Substitutions in a nanobody modelled against a Frankiaceae TetR protein

A helix-borne glutamate, with a proline and two aspartates nearby, marked the site on the target, the regulatory protein TetR from Frankiaceae. The binder was a nanobody (VHH), numbered sequentially along its chain, with binding loops CDR1 to CDR3. All structures and effects on binding were predicted by a model, and none was measured.

Target sequence: MAMTTLDAATHRAGAGREKVVAAALDLFAERGVSATSLQMIADRLGVTKAAVYYHFKAKRDIVLAVVRPALAELGSVVEDAERERSQAVRTEQLLVGLVDLLIRNRRLYAILEGDLAVAQILATDPLLAPLGERLVDALVGPDPDPGQIVAANLFLAGLKSVGAGGAADIPDAELRGYILDCAHRLLRRRRQPTGRSGPS

Starting nanobody: EVQLVESGGGLVQPGGSLRLSCAASGFEINQFRMSWVRQAPGKGLEWIGRINRKGYPKYNPSLQSLVTISRDNSKNTLYLQMNSLRAEDTATYYCARGFGLFLFQPGYWGQGTTVTVSS

Co-folded model of the target and the binder:
Amino acid sequence: MAMTTLDAATHRAGAGREKVVAAALDLFAERGVSATSLQMIADRLGVTKAAVYYHFKAKRDIVLAVVRPALAELGSVVEDAERERSQAVRTEQLLVGLVDLLIRNRRLYAILEGDLAVAQILATDPLLAPLGERLVDALVGPDPDPGQIVAANLFLAGLKSVGAGGAADIPDAELRGYILDCAHRLLRRRRQPTGRSGPS
Amino acid sequence: EVQLVESGGGLVQPGGSLRLSCAASGFEINQFRMSWVRQAPGKGLEWIGRINRKGYPKYNPSLQSLVTISRDNSKNTLYLQMNSLRAEDTATYYCARGFGLFLFQPGYWGQGTTVTVSS
């Protein structure tokens, strides 16, 4: 009898964890994360709120589940860069990896970027926050000069702006090329021989 | 929940020494760059220095002979040792986590601890 009740709740949930995440992403796209509730997700799926709650205890857990695959990709990009012994190669690999990640996840980025609740969830998650620190280390090294810090901040802010829909009408292949071209000018700064003067 | 709590401030005489502590919770301090900054009354923020994830400190050149940054990972605590204190070192001292998303704002800050250097 007790198992029958649990089984019925599980079958009526019918939504499965993956279906809840998919419905949530669609609602986030339509209404934003802040305006989406667990009840709205349940309504979209044709299930009870209890069925959604069975899989996720709070909206933050759903947001984390939505972003998890992209964050796993980010983790791989950072790990690949960290294996390189040269800072210049680490910077280049991370740069290319970040741009490719943005392009592969363009819709997710557009949906979630700029949302204060999402930013707060990601910044406070004990598993995800250290990845951001590693990313910055890989991009500029452990001891960047002020120019490198500024360049990194401009690039990351610009990438977030482009991801938030600042370039929504540009096809992926062209967008990738434009971003990479700009990023190389910002982050692979070539030292000009400014101290080398003919008149000495 | 991520929290940073500074302590150890107070009144100290010129020429004295003081060690400030920053107790962290909700994260492991060795996974982040950690920084000390200060703000004297009526002035802007002044970067004191940082300790990177590997434990290597770096300092504001104007302060490097007067300060030492260290951490104790087992206590999840960041320290700032200050020596030869002068009146101009009177300030509220903050610890901060990370590089931040914006150039001028570390990711997280403590509430600060006040140091007053006065005879």

Initially, the backbone of binder Arg33 hydrogen-bonded to that glutamate, Glu133. Also in CDR1, Gln31 lay against target Pro130, and Phe32 covered target Ala129, Pro130 and Glu133. In CDR2, Arg53 formed a salt bridge with target Asp137, while Arg50 and Lys58 paired with target Asp143. Each candidate was built from, and compared with, the best design so far, the incumbent.

L101W+F102W+Y108F was superior to the start by the score. All three CDR3 positions had only grazed the target. Now both tryptophans rested on target Ile149, Trp102 also met target Asn153, and Phe108 lay against target Ala123 and Thr124. Added packing plausibly outweighed the loss of the Lys58 salt bridge, although no substitution could be credited alone. This candidate became the incumbent.

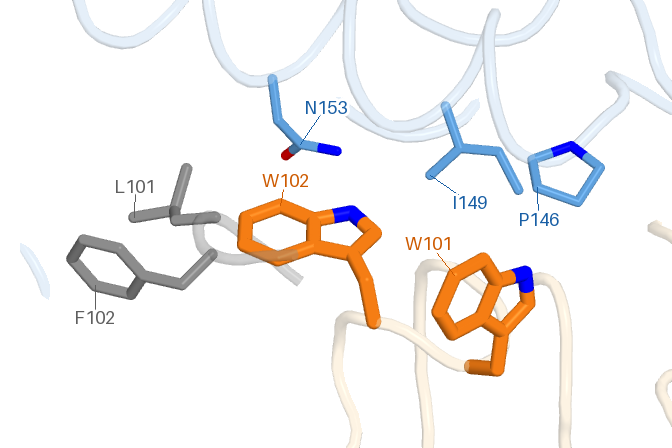
F102W and L101W near target Pro146, Ile149 and Asn153, with old side chains gray, new ones orange and target residues blue. Here and below, any dashes link polar atoms that lie close in one sampled model; the text goes by what most predictions agree on, which may be fewer bonds.

F32S+W102S+F108H was far inferior by the score. It replaced three binder rings that had covered the target around Pro130, Ile149 and Ala123 with smaller, more polar groups. The nanobody could not be placed reliably, so lost packing was only an inference.

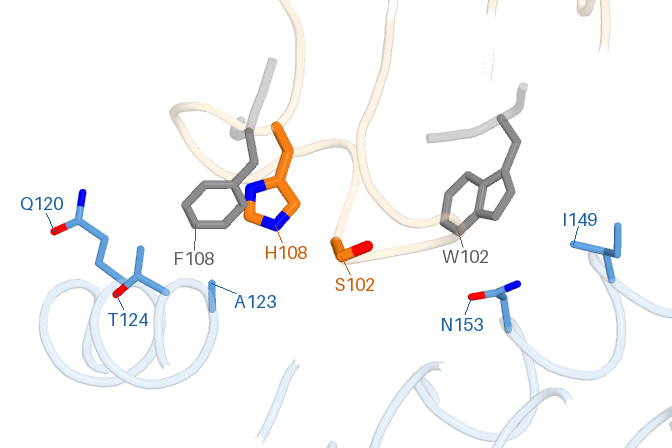
F108H and W102S near target Ala123, Thr124, Ile149 and Asn153.

Q31F+R33L+N52K was also far inferior, with no dependable pose. In the incumbent, binder Arg33 formed salt bridges with target Glu133 and Asp137 and bonded to the Gly141 backbone. A leucine side chain could do none of this, which probably contributed.

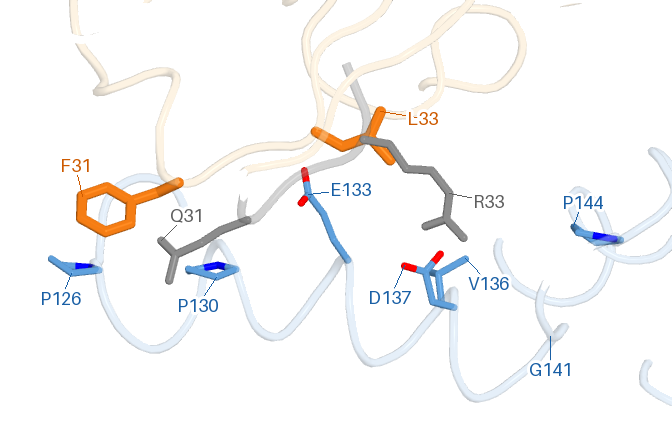
R33L and Q31F beside target Pro130, Glu133, Asp137 and Gly141.

For K58N+R97W+W102Y, the score was far inferior and the placement uncertain. Binder Arg97 had donated a hydrogen bond to the backbone of target Ala123. Replacing it, or shrinking the ring against target Ile149, may have been responsible.

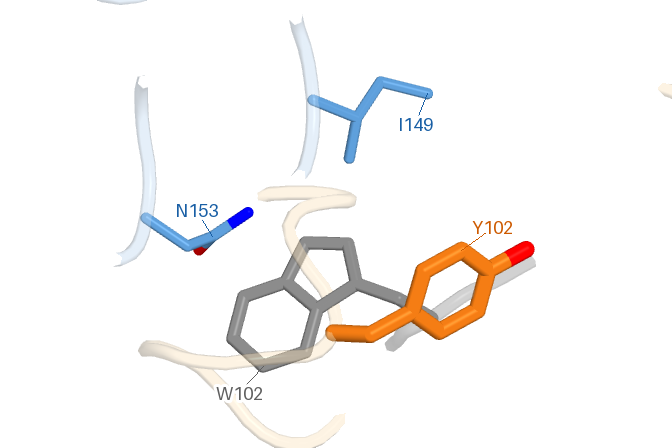
W102Y, overlaid on the earlier pose, with target Ile149 and Asn153.

R33F+R97L+G98A proved far inferior and gave no trustworthy complex. Two binder arginines became nonpolar, presumably forfeiting both the pairing with target Glu133 and Asp137 and the bond to Ala123.

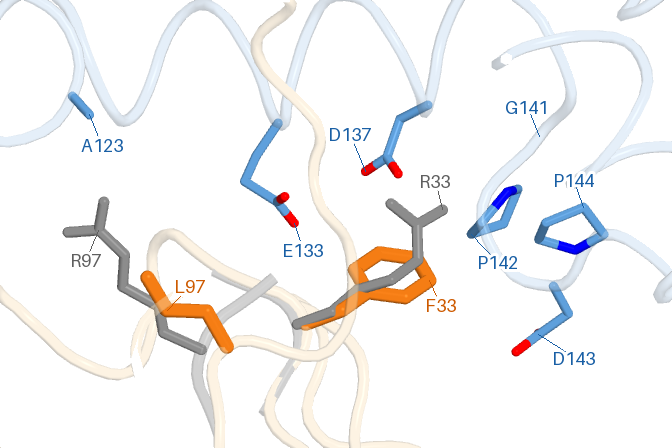
R33F and R97L, overlaid on the earlier pose, with target Ala123, Glu133 and Asp137.

Q31D+F108Y was inferior by the score. Binder Asp31 still lay against target Pro130, but Tyr108 only brushed target Thr124, and Arg97 lost its bond to target Ala123. The added hydroxyl may have suited this patch less well than a bare ring.

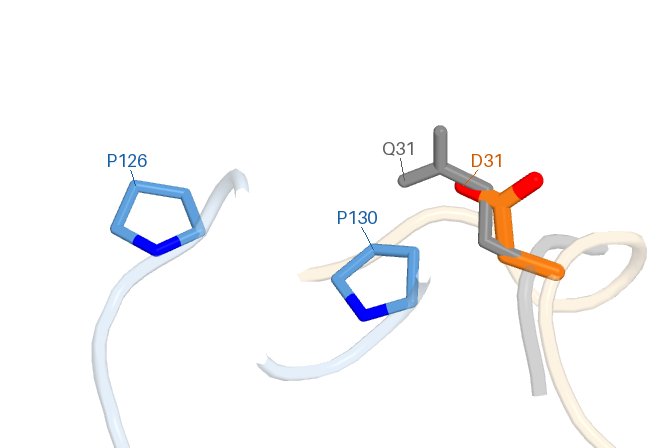
Q31D beside target Pro126 and Pro130.

F32Y+R97G+W102F scored as far inferior. It added a hydroxyl to the binder ring on target Pro130, removed the donor to target Ala123 and reduced the ring on target Ile149. Without a reliable structure, the cause remained open.

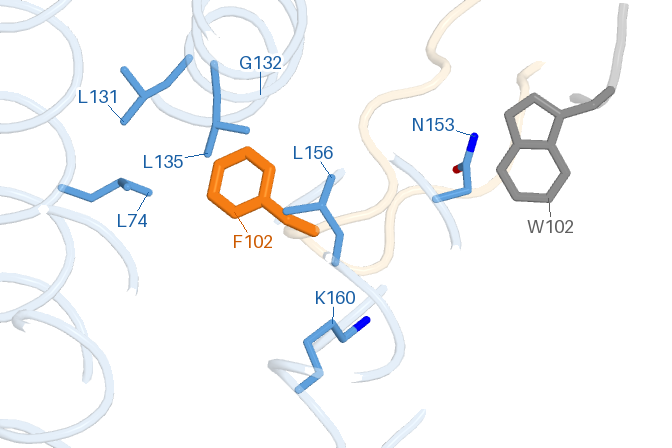
W102F, overlaid on the earlier pose, among target Leu135, Asn153, Leu156 and Lys160.

R97E+F99Q+L103S was far inferior to the incumbent, and its position was unresolved. Glutamate could not replace binder Arg97 as a hydrogen-bond donor, and glutamine was probably a poor replacement for binder Phe99 against the nonpolar target Val136.

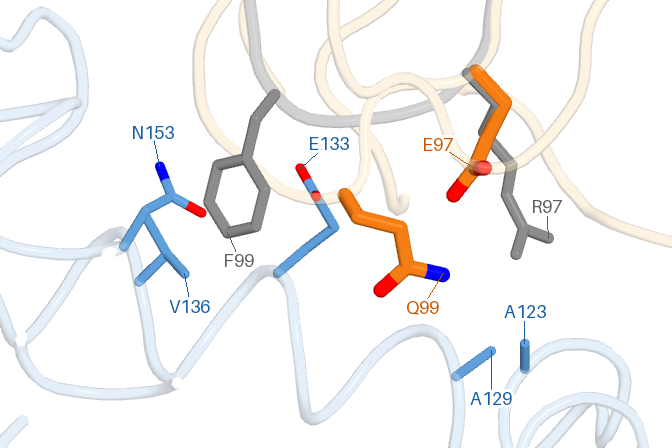
F99Q and R97E, overlaid on the earlier pose, near target Ala123, Glu133 and Val136.

Q31D+P106L+F108Y was far inferior by the score and lacked a credible pose. It differed from the less damaging Q31D+F108Y only by P106L, implicating leucine in this background. Binder Pro106 had no consistent target contact at this stage, so contacts did not explain the difference.

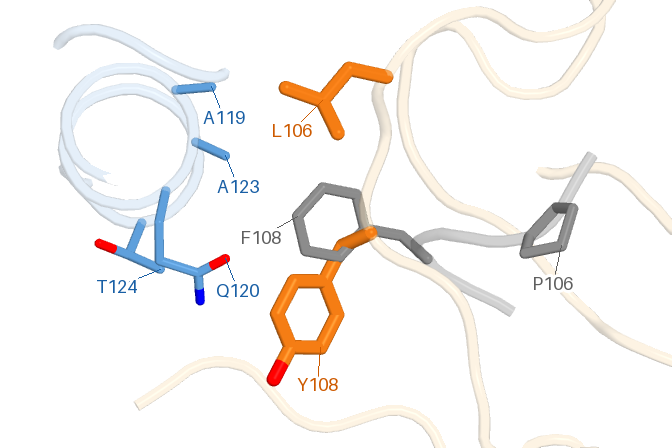
F108Y and P106L beside target Ala119, Gln120, Ala123 and Thr124.

With R97F+W101Y+L103T, the score was again far inferior, and no clear complex emerged. Loss of the binder's bond to target Ala123 and a smaller ring against target Ile149 were both possible causes.

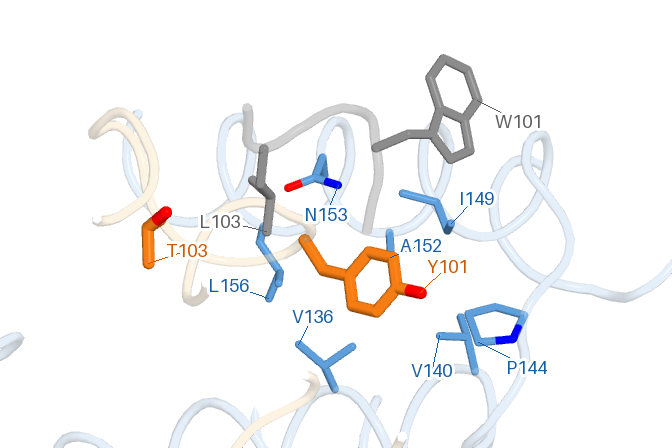
W101Y and L103T, overlaid on the earlier pose, near target Pro144, Ile149 and Asn153.

Q31H+R33K was inferior by the score. Binder His31 stayed on target Pro130, and Lys33 kept both salt bridges, but the bond to target Gly141 disappeared. The nanobody shifted, and its Trp102 left target Ile149. Charge alone may not have replaced arginine's branched set of donors, though His31 could have contributed.

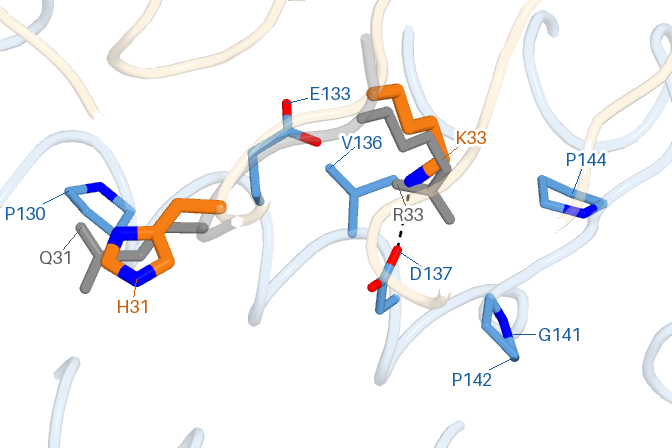
R33K and Q31H with target Pro130, Glu133, Asp137 and Gly141.

R97T+F99A+F108L came out far inferior and could not be positioned with confidence. All three CDR3 side chains became smaller, probably reducing contact with target Ala123, Thr124 and Val136.

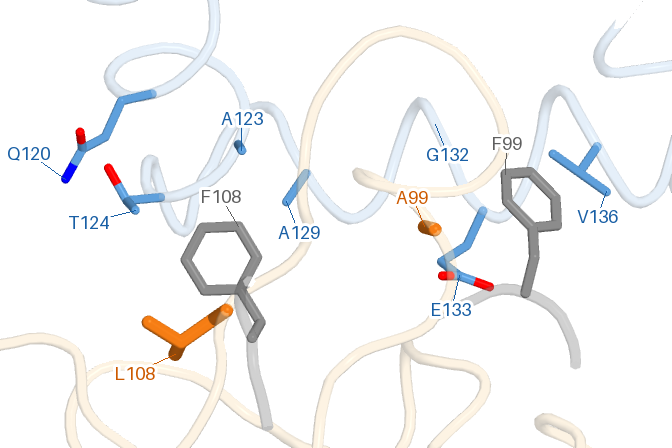
F108L and F99A near target Ala123, Thr124 and Val136.

R97G+F99Y+L103D was inferior to the incumbent. Binder Gly97 made no lasting contact, Tyr99 only skimmed target Glu133 instead of covering Val136, and Asp103 remained marginal at target Asn153. In the altered pose, binder Trp102 moved from target Ile149 and Asn153 to Leu156 and Lys160, and binder Phe108 left target Ala123. A restored salt bridge from binder Lys58 apparently did not compensate.

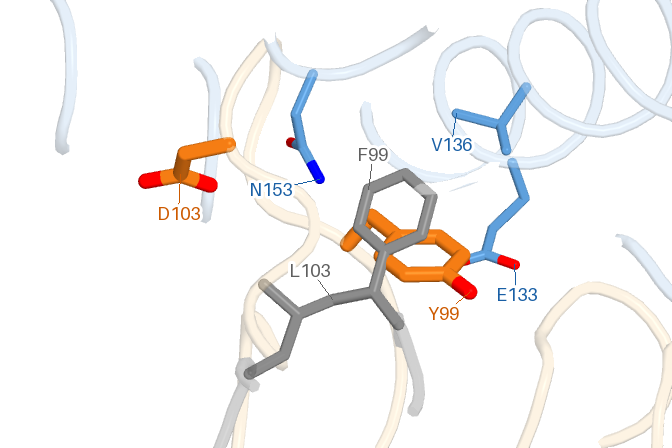
F99Y and L103D with target Glu133, Val136 and Asn153, the old binder overlaid on the new pose.

F32P+R53W+R97L was far inferior by the score, with no reliable placement. It removed the binder's ring on target Pro130, a charge paired with target Asp137 and the donor to target Ala123, any of which might have mattered.

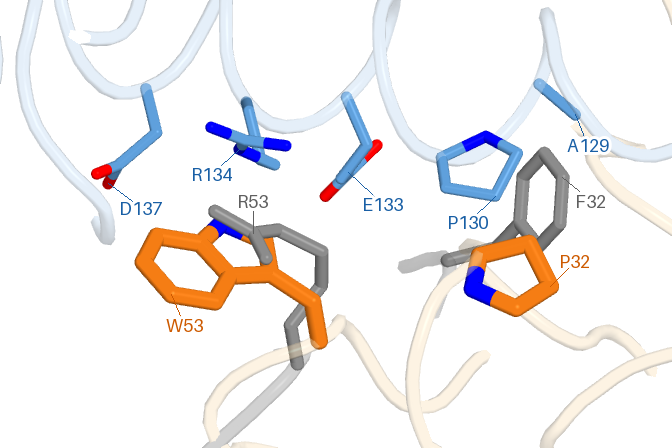
F32P and R53W beside target Pro130, Glu133, Arg134 and Asp137.

R33S+K58R+F108Y gave an inferior score. As the pose changed, binder Arg58 gained a salt bridge with target Asp143 and bonds to the Asp143 and Pro144 backbone, where lysine had made little contact. However, binder Ser33 kept only hydrogen bonds to target Glu133, losing both salt bridges, and Tyr108 scarcely reached target Ala123 and Thr124. These losses seemed to dominate.

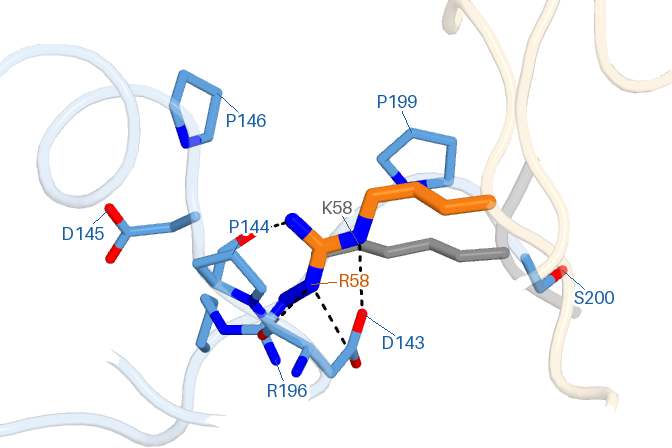
K58R near target Asp143, Pro144, Asp145 and Pro146.

R50I+Y56H was superior by the score. Binder Ile50 gave up the salt bridge to target Asp143, which His56 now touched lightly, whereas Tyr56 had made no stable contact. Elsewhere, binder Phe104 settled against target Leu156 and Lys160. The benefit may therefore have been indirect, since the local contacts did not account for it. Both substitutions entered the incumbent.

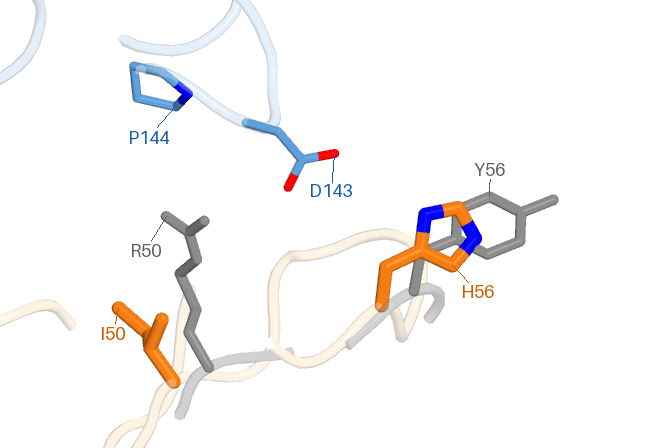
R50I and Y56H beside target Asp143 and Pro144.

Q31D+P106M+G107A was superior to this incumbent and replaced it. Binder Pro106 had by now come to rest on target Ala119, Gln120 and Ala123, and Met106 kept those partners, perhaps fitting them better with its flexible, nonpolar chain. Binder Asp31 stayed on target Pro130, and position 107 still lacked a regular contact. Binder Asn52 and Lys54 gained contacts with target Pro142, while binder Phe99 and Phe104 lost target Ile149 and Lys160, respectively. Q31D had also appeared in inferior candidates, and its own effect was unknown.

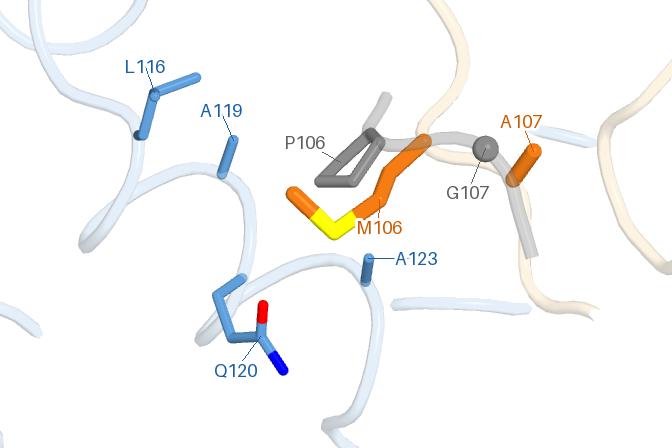
P106M and G107A near target Leu116, Ala119, Gln120 and Ala123.

The best design overall carried Q31D+R50I+Y56H+L101W+F102W+P106M+G107A+Y108F. It was far superior to the start by the score, and its interface was predicted with moderate confidence.

Final nanobody: EVQLVESGGGLVQPGGSLRLSCAASGFEINDFRMSWVRQAPGKGLEWIGIINRKGHPKYNPSLQSLVTISRDNSKNTLYLQMNSLRAEDTATYYCARGFGWWLFQMAFWGQGTTVTVSS

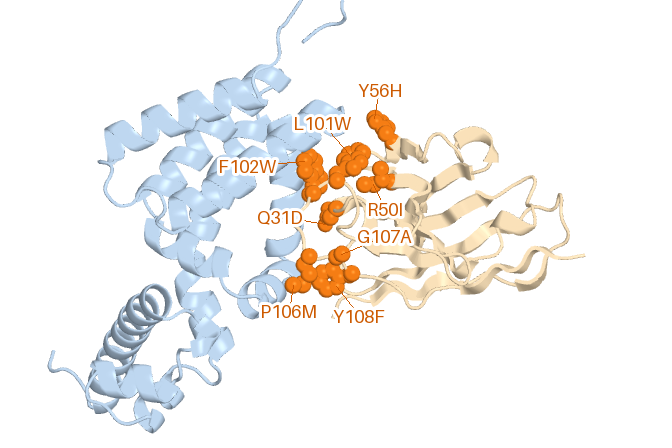
The final complex, with the target pale blue, the binder pale orange and side chains that differ from the start as orange spheres.

The predictions favored a binder that met the target's acids with positive charge and covered the neighboring helices with large nonpolar groups. Binder Arg33 paired with target Glu133 and Asp137, Arg53 with target Asp137, and Phe32 covered target Pro130. In CDR3, tryptophans at 101 and 102 lay around target Pro144 and Ile149, and Phe104 met target Val136 and Leu156. Around target Ala123, the favored binder residues were a donor, Arg97, a flexible nonpolar chain, Met106, and a ring without a hydroxyl, Phe108. Binder Asn52, His56 and Lys58 hydrogen-bonded to the target's Pro142 to Pro144 loop, where a salt bridge from binder position 50 was dispensable.

The predictions disfavored candidates that replaced binder Phe32, Arg33 or Arg97, shrank the CDR3 aromatics or restored Tyr108. Because the substitutions came in groups, these preferences were better supported as combinations than as rules for single positions.